Student: Which surface of the target does the binder cover?

Tutor: A patch of loops, with a few helix and strand residues, on a bacterial DUF488 family protein. All structures and outcomes discussed here are computed predictions rather than measurements.

Student: The target sequence is: MTDFRVKRIYEAPSADDGLRVLVDRLWPRGMSKVRAHLVLWEKELTPSSELRSSFHHGEITYEEFAHRYRQELKASHAAENFVAGLSAATVTLLTAVSDEEHSHIPVLLAALEAASSTAT

The starting minibinder, 68 residues long, is: QSKYQYLKSKGQEYLRKIESGEMSEEELEELIEELEEEDEEYYYEDENDPKLQMYQAYYMYKYLKQQQ

This is the structural model for those sequences.
């Protein structure tokens, strides 16, 4: 069963991070390829551009954003597909967002943990 | 083939070459350093950018080596 962790990409990489996976749709501002120590960039795990834009522009609430993002992940099977190909003990999800609790991260983390439970 | 499996195969290729002596770690690090010298753009990266994929393969190699 994979241990999923979350870090802001601007934090220093650690050997304990395991597989480092970027889960933002856009490359983080001010982040170089060398500094990122990035193994995977998984855009398929992120909200659609349309959904992200609606939330970013204040057109929908966070609750509506989270609900629609869950539906996107369910329809695409993105979390299950990612976990099915994976053979890592630890995965660290990397993001540039500062307000993690009101972002895509809690929804994505729950989906990945659920997919990992079912795969075992 | 998933992105993970593709990059894993590239990382395993580097691991094999270094273990066999076909390549040294210094040679691999020089390849990566040359990419850094050529890359002046931090703001936008295409996930299919070959230079980004070389960094990803390198960090996959380091991850796989650590698992040994």
């Amino acid at each position: 069963m994979t241990d999923f962790r979350v870090k802001r990409i601007y934090e220093a990489p650690s050997a304990d991070d395991g597989l480092r996976v970027l889960v933002d749709r856009l490359w983080p501002r001010g982040m170089s390829k060398v500094r990122a120590h990035l193994v995977l960039w998984e855009k398929e795990l992120t909200p659609s551009s349309e959904l992200r834009s609606s939330f970013h522009h204040g057109e929908i609430t966070y609750e509506e954003f989270a609900h629609r993002y869950r539906q996107e992940l369910k329809a695409s099977h993105a979390a299950e597909n990612f976990v099915a190909g994976l053979s890592a003990a630890t995965v660290t999800l990397l993001t540039a967002v500062s307000d993690e609790e009101h972002s895509h991260i809690p929804v994505l983390l729950a989906a990945l943990e659920a997919a990992s439970s079912t795969a075992t | 083939q998933s992105k993970y499996q593709y990059l894993k195969s590239k990382g395993q290729e580097y691991l094999r070459k270094i273990e066999s002596g076909e390549m040294s770690e210094e040679e691999l690090e020089e390849l990566i350093e040359e990419l850094e010298e050529e890359d002046e753009e931090y703001y936008y990266e295409d996930e299919n950018d070959p230079k980004l994929q070389m960094y990803q393969a390198y960090y996959m190699y380091k991850y796989l080596k650590q698992q040994q």

Mutations are always in the binder. The first candidate changes glutamate 36 to methionine and tyrosine 59 to leucine. The glutamate touches target Val34; the tyrosine hydrogen-bonds to that valine's backbone and rests against target His37. What happens to binding?

Tutor: It likely stays put, so the starting design remains the current lead. Met36 still touches target Val34 and Leu59 still touches target His37, but leucine has no hydroxyl for the hydrogen bond.

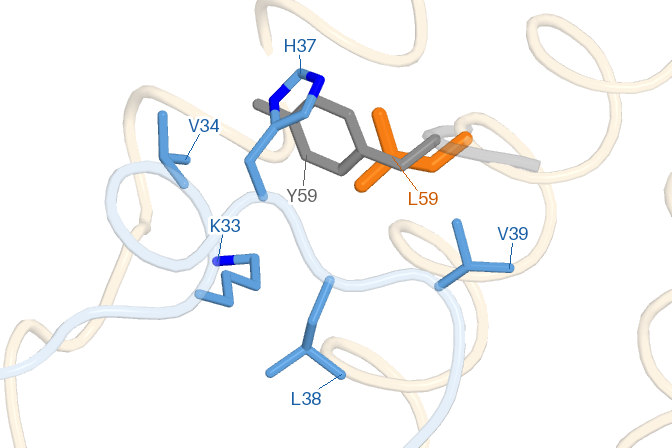
Tyrosine 59 to leucine near target Val34 and His37, with the old side chain gray, the new one orange and target residues blue. Each close-up shows one of several predicted models, with close polar atoms joined by dashes; some don't hold up in repeat predictions, and the text doesn't count them.

Student: Take serine 2 to threonine and tyrosine 59 to asparagine. The serine has no lasting contact; the tyrosine meets target Val34 and His37. Does binding rise?

Tutor: Yes, it is predicted to rise, and this becomes the current lead. Thr2 grazes target Asn81. Asn59 lies against target His37 and Leu38 and hydrogen-bonds to the latter's backbone. That bond may help, though neither mutation is tested alone.

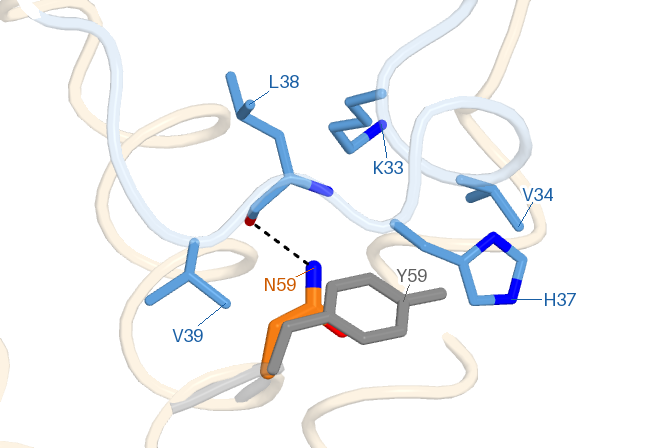
Tyrosine 59 to asparagine, beside target His37 and Leu38.

Student: Aspartate 39 hydrogen-bonds along target Ser32 to Val34 and forms a salt bridge with target Lys33, which lysine 51 brushes. Do aspartate 39 to leucine and lysine 51 to isoleucine tighten or loosen the complex?

Tutor: Neither; the modelled complex is about as tight, and the lead stays. Leu39 merely rests on target Lys33, and Ile51 has no stable partner. The contacts don't explain why losing those polar bonds costs so little.

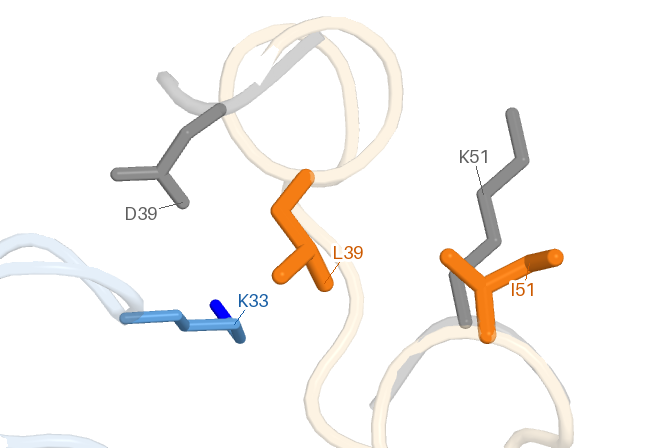
Aspartate 39 to leucine and lysine 51 to isoleucine near target Lys33, with the old binder overlaid on the new pose.

Student: Lysine 3 bonds to the backbone of target Trp41 and pairs with target Glu44; asparagine 59 bonds to target Leu38. Predict the consequence of lysine 3 to tyrosine with asparagine 59 to tyrosine.

Tutor: Probably weaker engagement, so both are dropped. Tyr3 makes no steady contact, and Tyr59 hydrogen-bonds to target His37 instead of Leu38. Losing either the charge pair or the backbone bonds could be responsible.

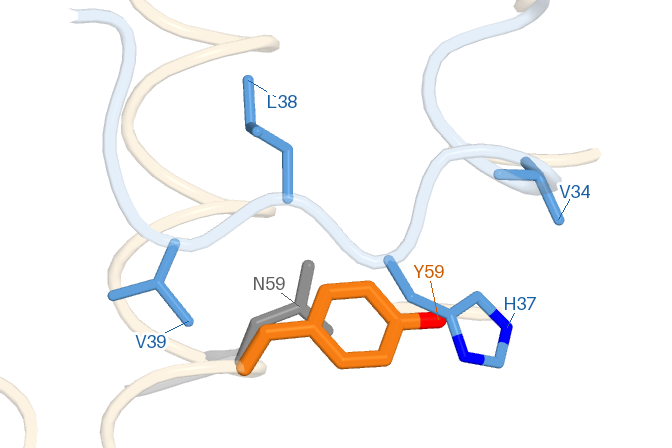
Asparagine 59 to tyrosine, with target Val34, His37 and Leu38.

Student: Glutamate 45 bonds through its backbone to target Lys43, and glutamine 56 bonds to the backbone of target Val39. Rank glutamate 45 to aspartate plus glutamine 56 to aspartate against the current lead.

Tutor: The lead is predicted to bind far more strongly. The candidate cannot be placed reliably, so its contacts are unknown. Aspartate is shorter than glutamine and cannot donate its hydrogen bond, which makes position 56 the likelier cause.

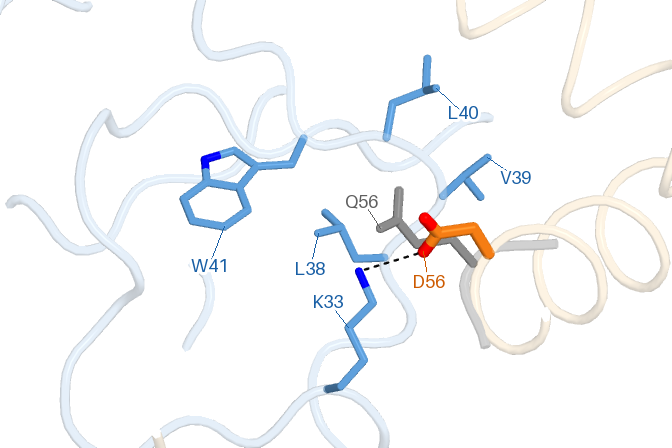
Glutamine 56 to aspartate, near target Leu38, Val39 and Leu40.

Student: Lysine 51 brushes target Lys33, and asparagine 59 touches target His37 and Leu38. Is lysine 51 to serine with asparagine 59 to tyrosine expected to enhance or reduce affinity?

Tutor: It is expected to reduce it, so the lead stands. Ser51 hydrogen-bonds to target Lys33 and Tyr59 to target His37. However, the bond to target Leu38 disappears, as do two from binder Asp39, and these losses may outweigh the gains.

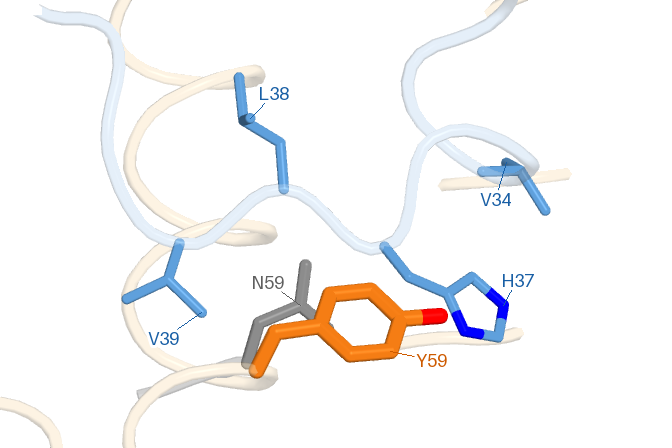
Asparagine 59 to tyrosine, alongside target His37, Leu38 and Val39.

Student: What happens with lysine 51 to glutamate and methionine 60 to leucine? The lysine skims target Lys33, while the methionine sits against target Leu19 and Val39.

Tutor: Binding likely goes down sharply, and neither is kept. No trustworthy arrangement emerges. Branched leucine may fit that hydrophobic spot less well than flexible methionine, or the charge reversal may disturb the binder's acidic loop.

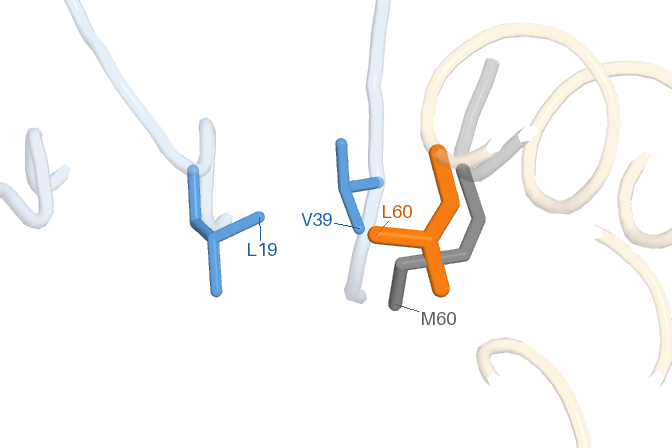
Methionine 60 to leucine, facing target Leu19 and Val39.

Student: Lysine 8 hydrogen-bonds to target Ser87. Glutamate 47 lies on target Trp41 and pairs with target Lys43, close to target Glu44. Does binding rise after lysine 8 to valine and glutamate 47 to isoleucine?

Tutor: No, predicted binding falls, and the lead holds. Val8 loses touch with the target. Ile47 keeps the packing on target Trp41 and Lys43 without the salt bridge. Either lost polar interaction might matter.

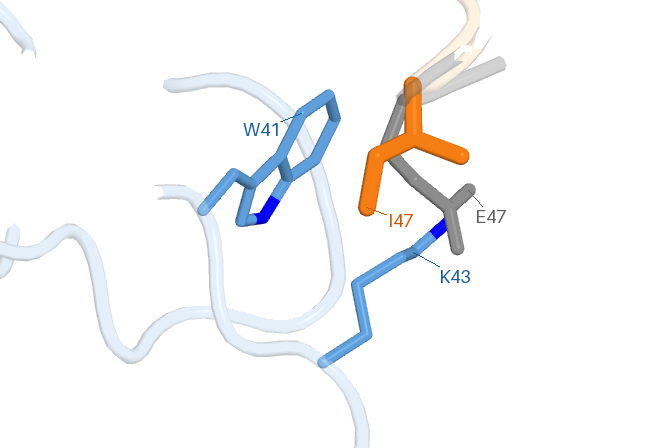
Glutamate 47 to isoleucine, beside target Trp41 and Lys43.

Student: Leucine 7, in the first helix, touches target Leu40; tyrosine 55, in the third, touches target Lys33 and Val34. Do leucine 7 to phenylalanine and tyrosine 55 to valine tighten or loosen the complex?

Tutor: They tighten the modelled complex, and both join the current lead. Phe7 stays on target Leu40 and Val55 on target Val34, while binder Lys51 and Leu52 now pack against target Lys33. The ring may cover more hydrophobic surface, or the small valine may let its neighbours approach.

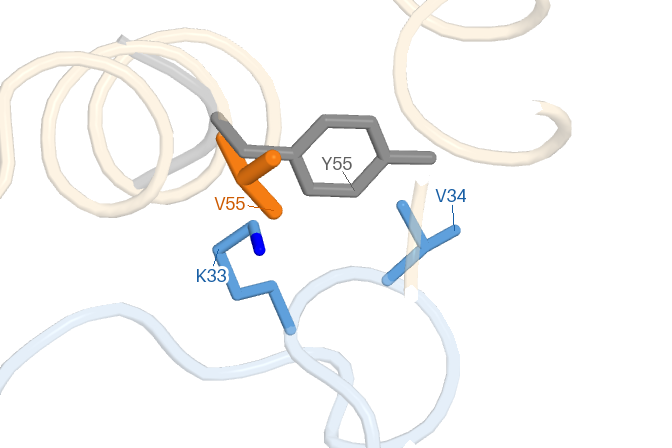
Tyrosine 55 to valine, next to target Lys33 and Val34.

Student: Methionine 54 has no steady target contact, and asparagine 59 still bonds to target Leu38. Predict the consequence of methionine 54 to leucine with asparagine 59 to tyrosine.

Tutor: Probably stronger engagement, and both carry forward. Leu54 stays off the target, while Tyr59 hydrogen-bonds to both target His37 and the Val34 backbone. The two earlier candidates restoring tyrosine lack that second bond. Perhaps binder Val55 now leaves room for it, though Leu54 could also help indirectly through the binder's fold.

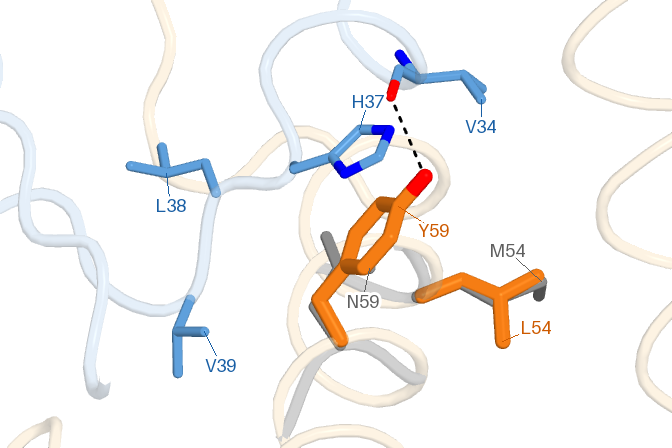
Asparagine 59 to tyrosine and methionine 54 to leucine, with target Val34 and His37.

Student: Glutamate 41 touches target Gly30 and pairs with target Arg35; lysine 51 rests on target Lys33. Rank glutamate 41 to aspartate plus lysine 51 to serine against the current lead.

Tutor: They look equivalent in the prediction, so the lead remains. Binder Asp41 loses its contacts, while Ser51 still meets target Lys33. A salt bridge from binder Glu47 to target Lys43 may compensate.

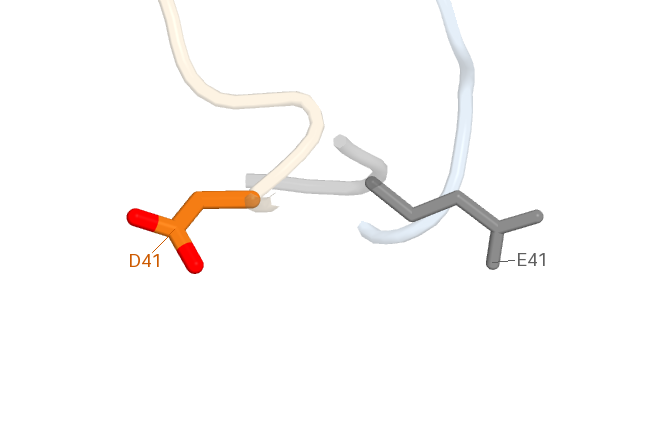
Glutamate 41 to aspartate, with the old binder overlaid on the new pose and no target residue near enough to draw.

Student: Isoleucine 32 grazes target Val34, and valine 55 now touches target Lys33 and Val34. Should isoleucine 32 to valine with valine 55 to tryptophan enhance or reduce affinity?

Tutor: The pair is expected to reduce it and is set aside. Binder Val32 loses contact. Trp55 keeps the same partners, but binder Lys51 leaves target Lys33. Crowding is plausible, since that packing is also absent from the lead with tyrosine at 55.

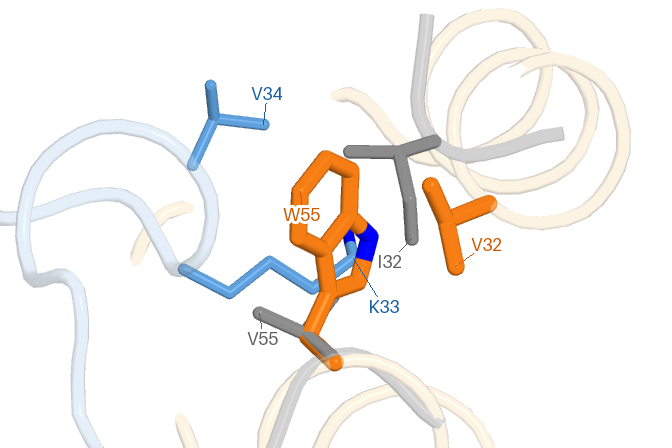
Valine 55 to tryptophan and isoleucine 32 to valine, near target Lys33 and Val34.

Student: What happens with glutamate 40 to serine and glutamate 47 to isoleucine? The former has no regular partner; the latter lies on target Trp41 and Lys43.

Tutor: Binding likely stays put, and so does the lead. Ile47 preserves both contacts. This tolerance suggests that losing binder Lys8 explains the earlier drop involving Ile47, although the surrounding sequence differs.

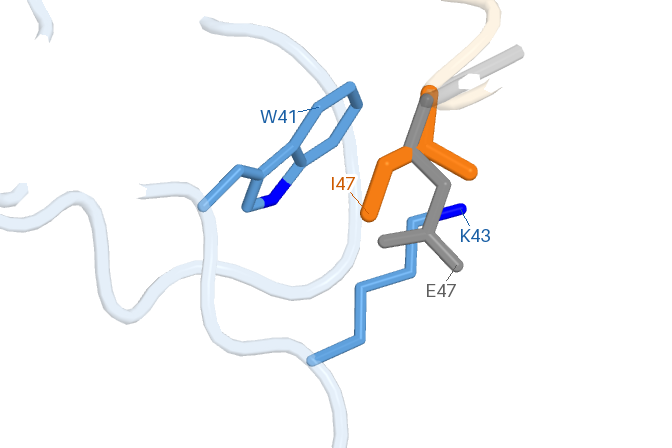
Glutamate 47 to isoleucine, with target Trp41 and Lys43.

Student: Lysine 3 contacts target Trp41, Glu42 and Glu44, and aspartate 49 just reaches target Lys33. Does binding rise after lysine 3 to arginine and aspartate 49 to tryptophan?

Tutor: No, predicted binding stays flat, and neither is adopted. Arg3 forms salt bridges with both target glutamates but loses the backbone bond to target Trp41. Trp49 packs against target Lys33 as binder Asp39 loses contacts there. The exchanges may cancel.

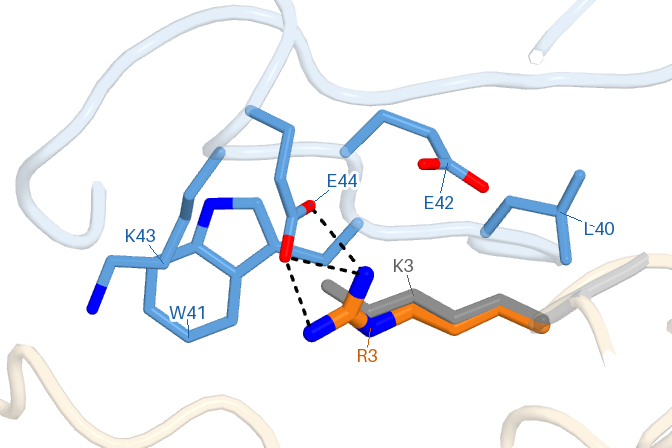
Lysine 3 to arginine, near target Trp41, Glu42 and Glu44.

Student: Phenylalanine 7 covers target Leu40, and glutamate 47 meets target Trp41 and Lys43. Do phenylalanine 7 to isoleucine and glutamate 47 to tryptophan tighten or loosen the complex?

Tutor: Neither; modelled binding is about the same, and the lead is retained. Ile7 still reaches target Leu40, so a ring seems unnecessary there. Trp47 only skims target Trp41 despite its size.

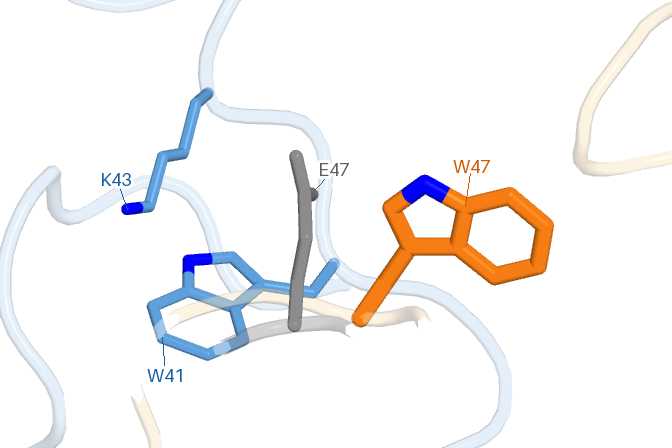
Glutamate 47 to tryptophan, beside target Trp41 and Lys43.

Student: Glutamate 45 bonds through its backbone to target Lys43, and glutamate 47 touches target Trp41 and Lys43. Predict the consequence of glutamate 45 to tryptophan with glutamate 47 to glycine.

Tutor: Probably no change in engagement, so the lead stays. Trp45 settles against target Trp27, Lys33 and Trp41 but loses the backbone bond, and Gly47 makes only faint contact. The new packing may simply offset those losses.

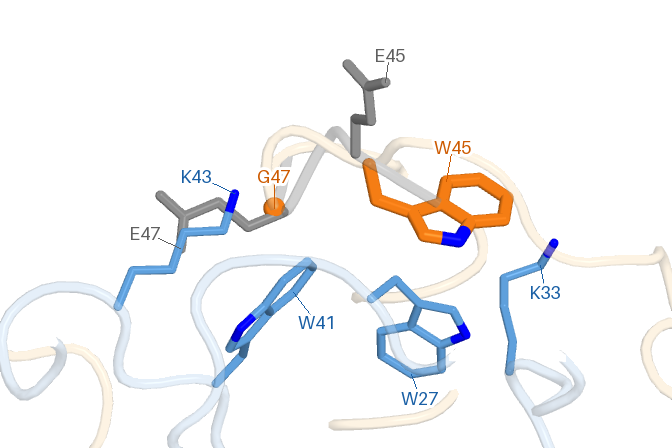
Glutamate 45 to tryptophan and glutamate 47 to glycine, with target Trp27, Lys33, Trp41 and Lys43.

Student: Which design comes out best overall?

Tutor: The current lead: QTKYQYFKSKGQEYLRKIESGEMSEEELEELIEELEEEDEEYYYEDENDPKLQLVQAYYMYKYLKQQQ

It carries serine 2 to threonine, leucine 7 to phenylalanine, methionine 54 to leucine and tyrosine 55 to valine, with tyrosine restored at 59. It is predicted to bind far better than the start, with a confidently modelled interface.

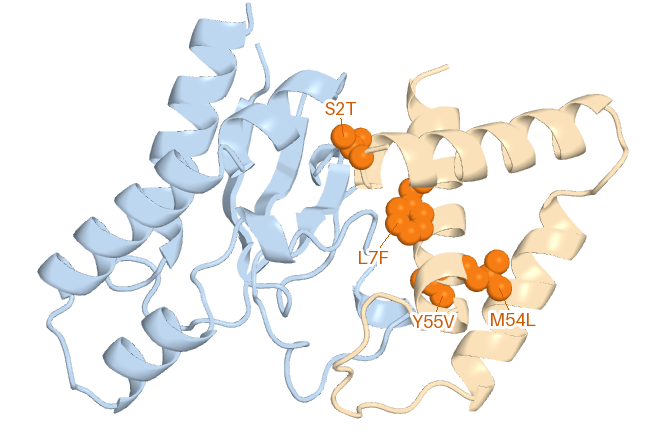
The final complex, with the target pale blue, the binder pale orange and side chains that differ from the start as orange spheres.

Student: What does this target want from a binder?

Tutor: The predictions favor hydrophobic cover of target Leu19, Val39 and Leu40, supplied by binder Tyr4, Phe7, Met60 and Tyr63, with binder Leu52 on target Trp27 and Trp41. Of these, only positions 7 and 60 are varied. Around that core, they favor hydrogen-bond donors: binder Lys8 for target Ser87, Gln56 for the target's Val39 backbone, and a positive residue at 3 facing target Glu42 and Glu44. They also favor a small hydrophobic residue at 55 and a side chain at 59 that bonds to target backbone: asparagine alongside binder Tyr55, or tyrosine alongside Val55 and Leu54.

Binder loop positions 39, 41 and 47 appear forgiving. The mutations to avoid are aspartate at 56, leucine at 60, glutamate at 51, tryptophan at 55, and loss of the positive residue at 3 or 8, though each warning is inferred from paired mutations.